# A minibinder against a Corynebacterium methyltransferase domain

The target was a methyltransferase domain from Corynebacterium.

Target sequence: MNHDFEQFYASQDQVWSGNPNENLVNALGDVPPGTALDIGCGEGADVKWLHDQGWVVTGIDPSATAIERTRAKCPEATLHVGTFEELELGTYDLIVASYVPLAKDAGKKLKACLNDGGKLVLLHHEFPLHQAPEDYLMPHNAHELLGGEWDIKVTKKQRSVQHGKGKHHKDDLLLTATVREHAK

Starting binder sequence: GPLSLFAQFYQAAKKAKSLKDFIARLEQVIRDNPEYFDGDDTSEDQIDEAMLFFTLRLFARELSQ

Backbone model:
Amino acid sequence: MNHDFEQFYASQDQVWSGNPNENLVNALGDVPPGTALDIGCGEGADVKWLHDQGWVVTGIDPSATAIERTRAKCPEATLHVGTFEELELGTYDLIVASYVPLAKDAGKKLKACLNDGGKLVLLHHEFPLHQAPEDYLMPHNAHELLGGEWDIKVTKKQRSVQHGKGKHHKDDLLLTATVREHAK
Amino acid sequence: GPLSLFAQFYQAAKKAKSLKDFIARLEQVIRDNPEYFDGDDTSEDQIDEAMLFFTLRLFARELSQ
């Protein structure tokens, strides 16, 4: 992590809301727990929630400050400072990345890090298609970048955002994906 | 058409050359979008939390290159 960025992050009292993402909670609340990786775990709201649901959680984030705050919130989690691309990781029944710019070629490592029958969950903003990031793996380009070995479902999800004088709704994209078994 | 608010933050992170430059670019995005940052709201509501974290993470990746 760049020193200037880490110093900026550490100067903020709280960068995350402290609450787990409602669309992630709704998507995973009924899934039987196993091992989980939270990529870009931030200050640990989702890590703590997954742990409380019975998951064996590993969280990773490039910010050491974020990892320290996550450790305070969920000392039971396995935590590493670094990016998904840099770290040596195990295999998991669930991999989650919320609002994280994964490398375009992350699919190979994501596949290698999933146990048989494991699930990938990506949550991101919905961008107008012509303005969406093309340099990173995102729900809008995942069919192209992950390819036909993956069974991919992308759904639009709404979340409420307080802005100005009222409550507003923002649209996110929730991607869920599994690695297909080939018939032959 | 004009860039969406999310796309403006994405471009700010991608183009920034330093933390100081990044902050200046974020401040310009805020100034260019008064309908989202009108000043009647609390400071906690000026930038969508998820957008902020995506933008910060993008900046960190672009700067490390």
């Amino acid at each position: 992590m760049n020193h200037d960025f880490e110093q900026f992050y550490a100067s903020q009292d709280q960068v995350w809301s402290g609450n787990p993402n409602e669309n992630l909670v709704n998507a995973l609340g009924d899934v039987p727990p196993g091992t989980a990786l939270d990529i870009g775990c931030g200050e640990g709201a989702d890590v703590k929630w997954l742990h409380d649901q019975g998951w064996v959680v590993t969280g990773i984030d490039p910010s050491a400050t974020a990892i320290e705050r996550t450790r305070a919130k969920c000392p039971e989690a396995t935590l590493h400072v670094g990016t998904f691309e840099e770290l040596e990781l195990g295999t998991y029944d669930l991999i989650v990345a919320s609002y994280v710019p994964l490398a375009k070629d992350a699919g190979k490592k994501l596949k290698a890090c999933l146990n048989d029958g494991g699930k990938l969950v990506l949550l991101h903003h919905e961008f107008p298609l012509h303005q969406a990031p093309e340099d990173y793996l995102m729900p809008h380009n995942a069919h192209e970048l992950l390819g036909g070995e993956w069974d991919i479902k992308v759904t639009k999800k709404q979340r409420s955002v307080q802005h100005g004088k009222g409550k507003h709704h923002k649209d996110d994209l929730l991607l869920t994906a599994t690695v297909r078994e080939h018939a032959k | 058409g004009p860039l969406s608010l999310f796309a403006q933050f994405y471009q700010a992170a991608k183009k920034a050359k330093s933390l100081k430059d990044f902050i200046a670019r974020l401040e310009q995005v805020i100034r260019d979008n008064p309908e989202y940052f009108d000043g009647d709201d609390t400071s906690e509501d000026q930038i969508d939390e998820a957008m902020l974290f995506f933008t910060l993470r993008l900046f960190a990746r672009e700067l490390s290159q």

Nothing here was measured; every structure and every effect on binding is a computed prediction.

## The binder's helices

The first design changed the binder in helices 1 and 3. Following Y10T+E62Q, predicted binding to the target was reduced. The mutations replaced an aromatic ring with a small polar side chain and removed a negative charge. Neither this design nor the start could be placed reliably on the target, so contacts offered no explanation. The starting binder remained the current lead.

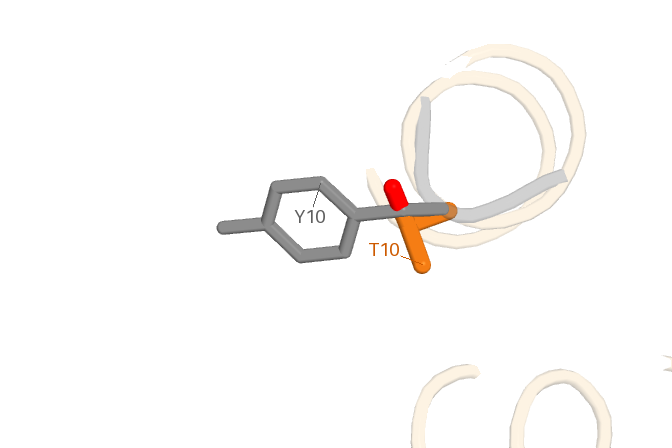
Y10T, with the old binder laid onto the new pose, the old side chain gray and the new one orange; target residues are blue in close-ups, but none is near enough to appear here. Only one of the repeated predictions is pictured each time, with dashes for its possible hydrogen bonds; the description keeps to bonds found in a majority of the models.

Carrying L19M+E35Y+F53Y, the binder formed a predicted interaction that was weaker than that of the current lead. Helix 2 gained a more flexible side chain, a loop traded an acid for an aromatic ring, and a ring in helix 3 gained a hydroxyl. With the binding mode still uncertain, the loss could not be traced, and all three were dropped.

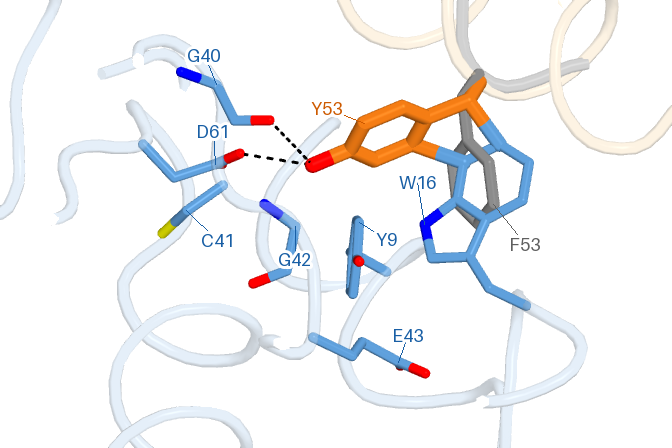
F53Y, with target residues Y9, W16, G40, C41, G42, E43 and D61.

It seemed that A7G left predicted affinity lower, and the alanine stayed. There were again no dependable contacts to consult. Glycine generally favors helices much less than alanine does, so a less stable helix 1 was one plausible cause.

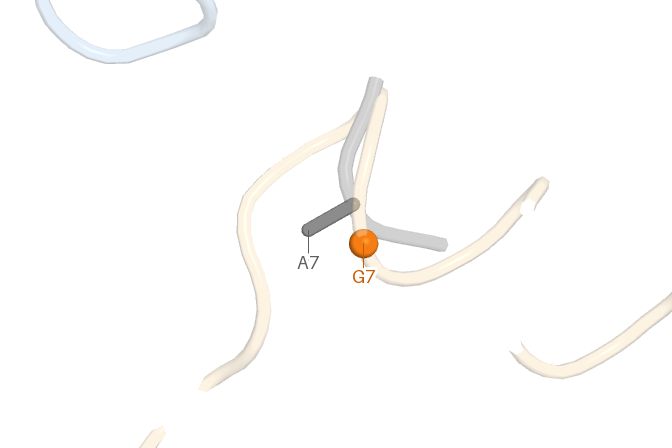
A7G, with the old binder laid onto the new pose and no target residue close enough to draw.

Following F53E+R57K, the binder was expected to bind about as tightly as the current lead, which was retained. Replacing phenylalanine with an acid is a drastic change, whereas arginine to lysine preserves the charge. Since neither binder had a well-defined position on the target, the tie said little about what these helix 3 sites preferred.

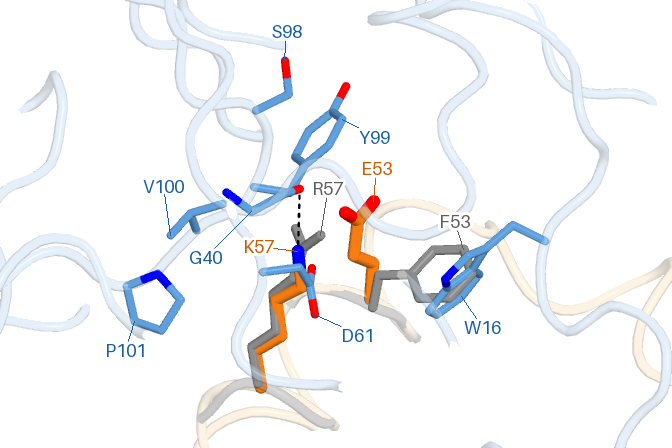
F53E+R57K, with target residues W16, G40, D61, S98, Y99, V100 and P101.

## Around the target's W16 and H125

In mutant F6I+A50S+F53M, predicted target binding was greatly enhanced, and the complex could now be modelled with confidence. The binder's I6 rested against the target's H125 and F127, and its M53 against the target's W16. Binder S50 lay against target Y99 and H125 and hydrogen-bonded to H125 and R159.

Serine supplied a hydroxyl that alanine lacks, and flexible methionine may have fitted the tryptophan better than phenylalanine, tyrosine or glutamate. The mutations arrived together, however, so none could take sole credit. This design became the current lead.

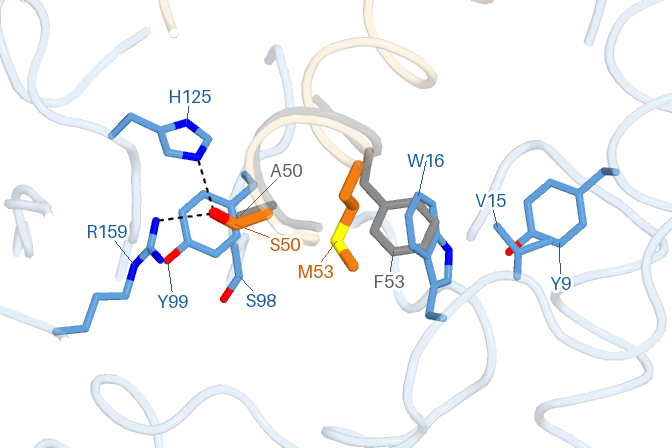
A50S+F53M, with target residues including W16, Y99, H125 and R159.

The verdict on L5G+E49R was reduced binding in the prediction. Binder E49 had sat against target W16 and S17, hydrogen-bonding to both the side chain and backbone of S17. Arginine bonded instead to the target backbone at Q14 and V15, perhaps a poor exchange. Glycine at binder position 5 gave up a glancing contact with target K170 and may also have loosened helix 1. Neither mutation was kept.

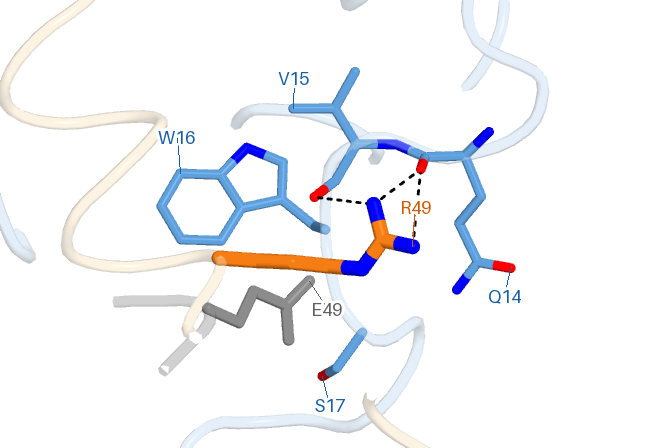
E49R, with target residues Q14, V15, W16 and S17.

## The target's F127 loop and N-terminal helix

Following Y10L, predicted binding was sharply reduced. Binder Y10 had nestled against target F127 and P133, whereas leucine found no lasting contact. The binder's P2, L3 and S4 also lost contacts with target Q131 or P128. This single mutation suggested that hydrophobicity alone was insufficient: a broad, flat ring probably suited the phenylalanine and proline better and helped seat the binder's N-terminus. The tyrosine stayed.

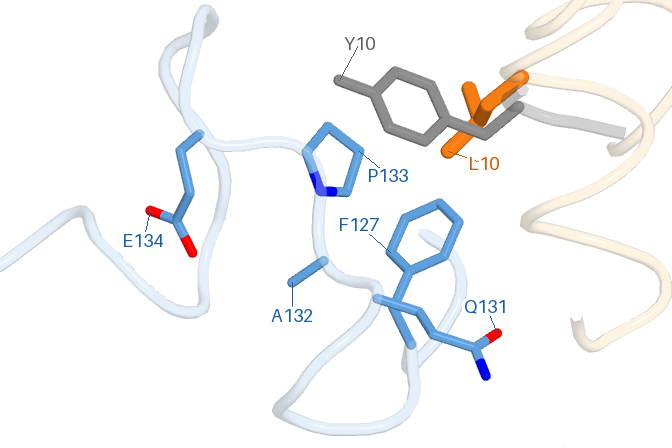
Y10L, with target residues F127, Q131, A132, P133 and E134.

Carrying L19F+Q46R, the binder formed a modelled interaction that roughly matched that of the current lead. Binder L19 had touched target D4, and the larger phenylalanine reached F5 and F8 as well. Meanwhile, binder position 46 lost its backbone hydrogen bond to target H163, and binder F59 lost contact with target F5. Gains and losses may have cancelled, and the lead was unchanged.

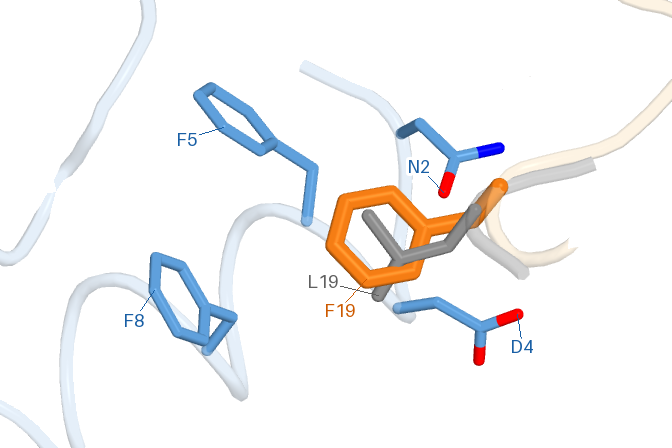
L19F, with target residues N2, D4, F5 and F8.

It appeared that I6T+A7L+Y10H left computed affinity far lower. In the current lead, all three binder residues met target F127, with I6 also reaching the target's H125, A7 its Q131 and Y10 its P133. The mutant could no longer be placed with confidence and was set aside. Disruption of this shared patch was a likely cause, though the individual effects could not be separated.

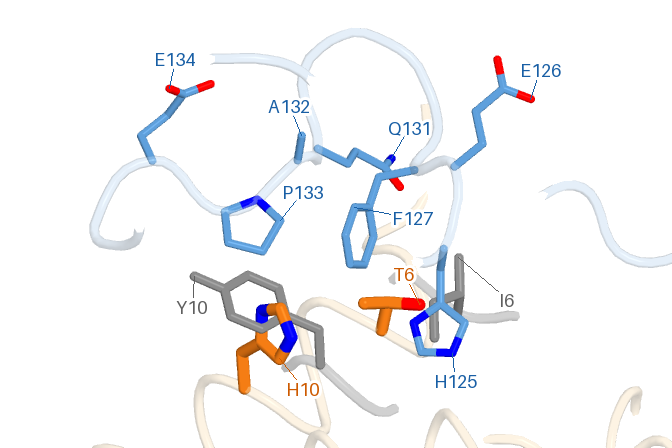
I6T+Y10H, with target residues including H125, F127, Q131 and P133.

Following Y10N+Y36F+L58I, the binder was predicted to bind much less tightly. Its N10 only grazed target F127 and P133, and its F36 barely reached target H163, which Y36 had engaged through packing and a hydrogen bond. Binder I58 kept leucine's contacts with target P101 and Y136. The result fitted a need for tyrosine at position 10, although the other mutations may have contributed. None was carried forward.

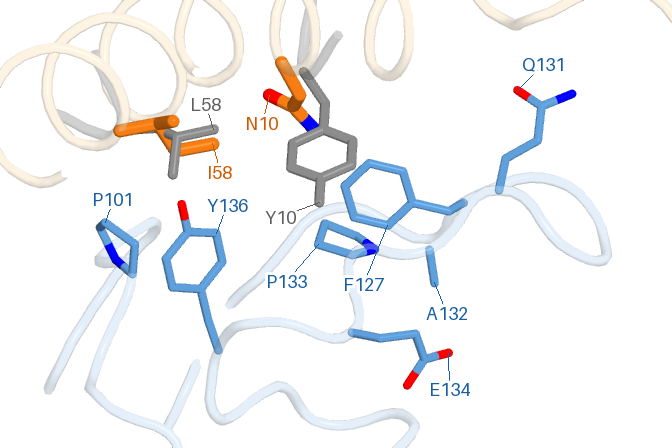
Y10N+L58I, with target residues including P101, F127, P133 and Y136.

## Helix 3 and the loop before it

In mutant M51L, predicted target binding was greatly enhanced. Binder M51 had contacted target H125 and K170 and made a backbone hydrogen bond to H125; leucine kept only the packing against H125. Local contacts therefore did not explain the gain.

Elsewhere, binder L5 and I23 newly met target H163 and F8, respectively, and binder P34 made a backbone hydrogen bond to target K165. The shorter, less flexible leucine may have helped the whole binder settle differently. This design became the current lead.

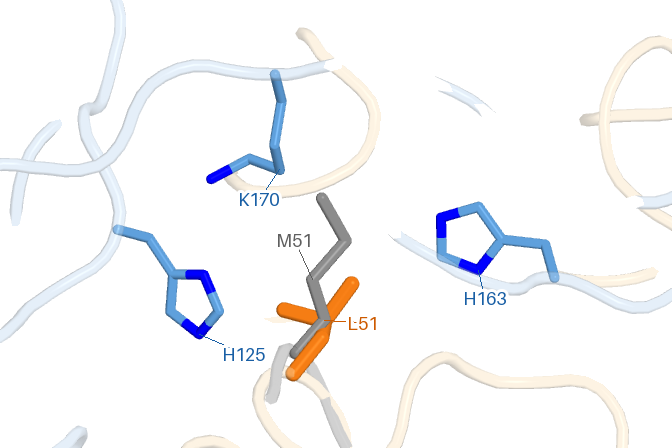
M51L, with target residues H125, H163 and K170.

The computed verdict on E44L+L58V was improved binding. Binder E44 had only brushed target F8 and Q12, whereas leucine packed against F8, a nonpolar ring better suited to hydrocarbon than to a carboxylate. Binder V58 retained the contacts with target P101 and Y136. The new packing was an appealing explanation, but neither mutation was tested alone. Both entered the current lead.

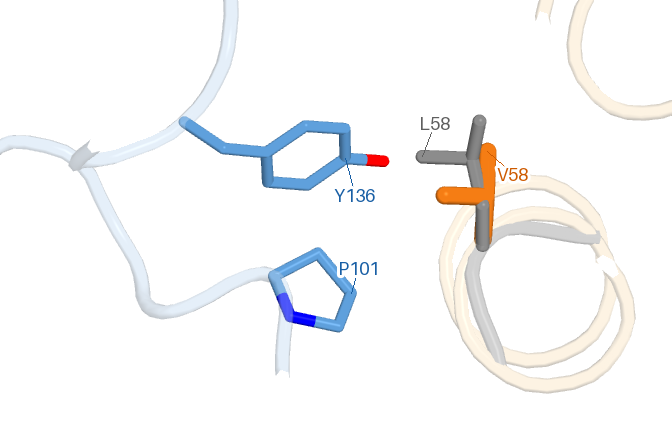
L58V, with target residues P101 and Y136.

Following K14I+D48F+R57Y, predicted binding was severely reduced. Each mutation removed a salt bridge: binder K14 had paired with target D135, binder D48 with target R159, and binder R57 with target D61. The new I14 and F48 held no persistent contacts, and position 48 lost its backbone hydrogen bonds to target Q162 and H163.

Binder Y57 still packed against the target and hydrogen-bonded to its D61, but lacked arginine's bonds to the target backbone at G40, S98 and Y99. Uncharged bulk apparently could not replace this polar network, and the lead stood.

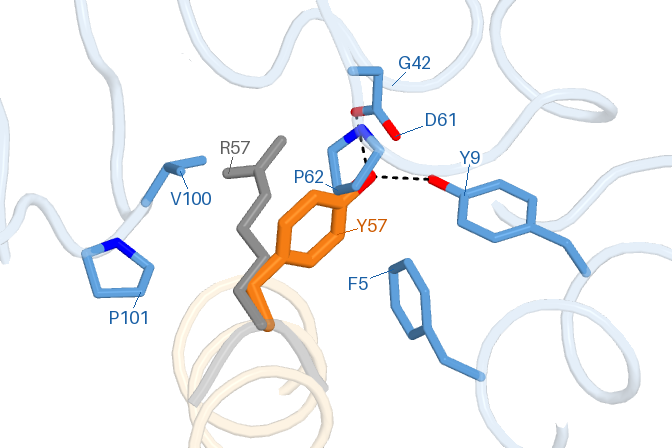
R57Y, with target residues including F5, D61, P62, V100 and P101.

## The binder's N-terminal end

Carrying I6E+Q46A, the binder formed a predicted interaction about equal to that of the current lead. Binder E6 kept contact with target F127, lost P128, and turned packing against K170 into a salt bridge, which may have compensated. Binder A46 no longer packed against target G164 but preserved their backbone-to-backbone hydrogen bond, which needs no particular side chain. The mutations were not adopted.

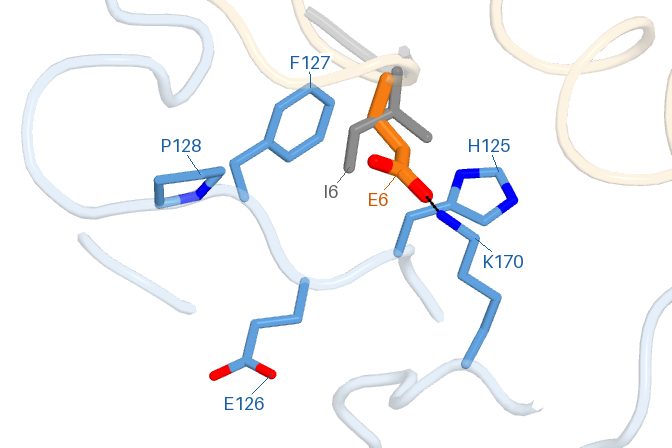
I6E, with target residues H125, E126, F127, P128 and K170.

It seemed that L3T left predicted affinity about where it was. Binder L3 had leaned on target Q131, which threonine only skimmed, suggesting that this packing contributed little or was offset by new contacts elsewhere. The current lead was retained.

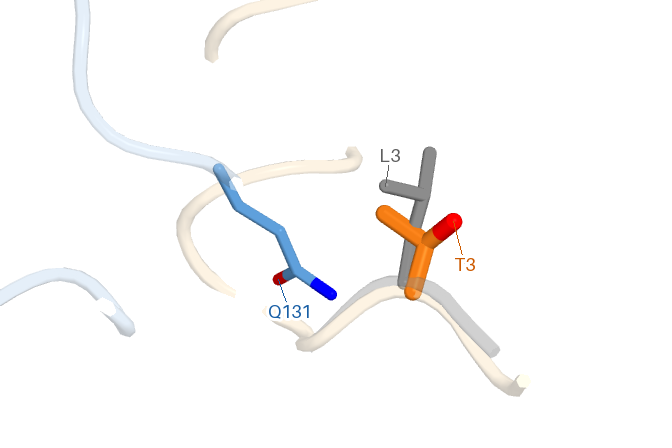
L3T, with target residue Q131.

## The whole interface

The best design overall carried F6I+E44L+A50S+M51L+F53M+L58V. It had a confidently modelled interface and was predicted to bind far better than the start.

Final binder sequence: GPLSLIAQFYQAAKKAKSLKDFIARLEQVIRDNPEYFDGDDTSLDQIDESLLMFTLRVFARELSQ

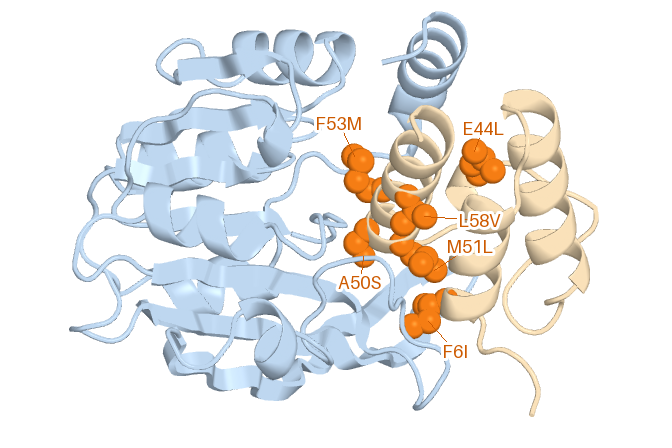
The final complex, with the target pale blue, the binder pale orange and the side chains that differ from the start as orange spheres.

The predictions favored an interface built around the binder's helix 3, with methionine at 53 against target W16, a small hydrogen-bonding serine at 50 beside target H125 and R159, and leucine at 51 against target H125. Nonpolar side chains at binder positions 44 and 58 covered target F8 and the P101 and Y136 pair, respectively. Of these choices, only leucine at 51 was shown to help on its own. In helix 1, the clearest preference was for tyrosine at 10, facing target F127 and P133.

The predictions also favored keeping the binder's charged residues matched to their partners: K14 to target D135, D48 to target R159, E49 to target S17, and R57 to target D61 and the nearby backbone, although this evidence came from combined mutations. Binder positions 3, 6, 19 and 46 accepted some variation. The changes to avoid, as predicted, were replacing Y10, putting glycine into helix 1, reversing the charge at 49, and trading the salt bridges together for bulky, uncharged side chains.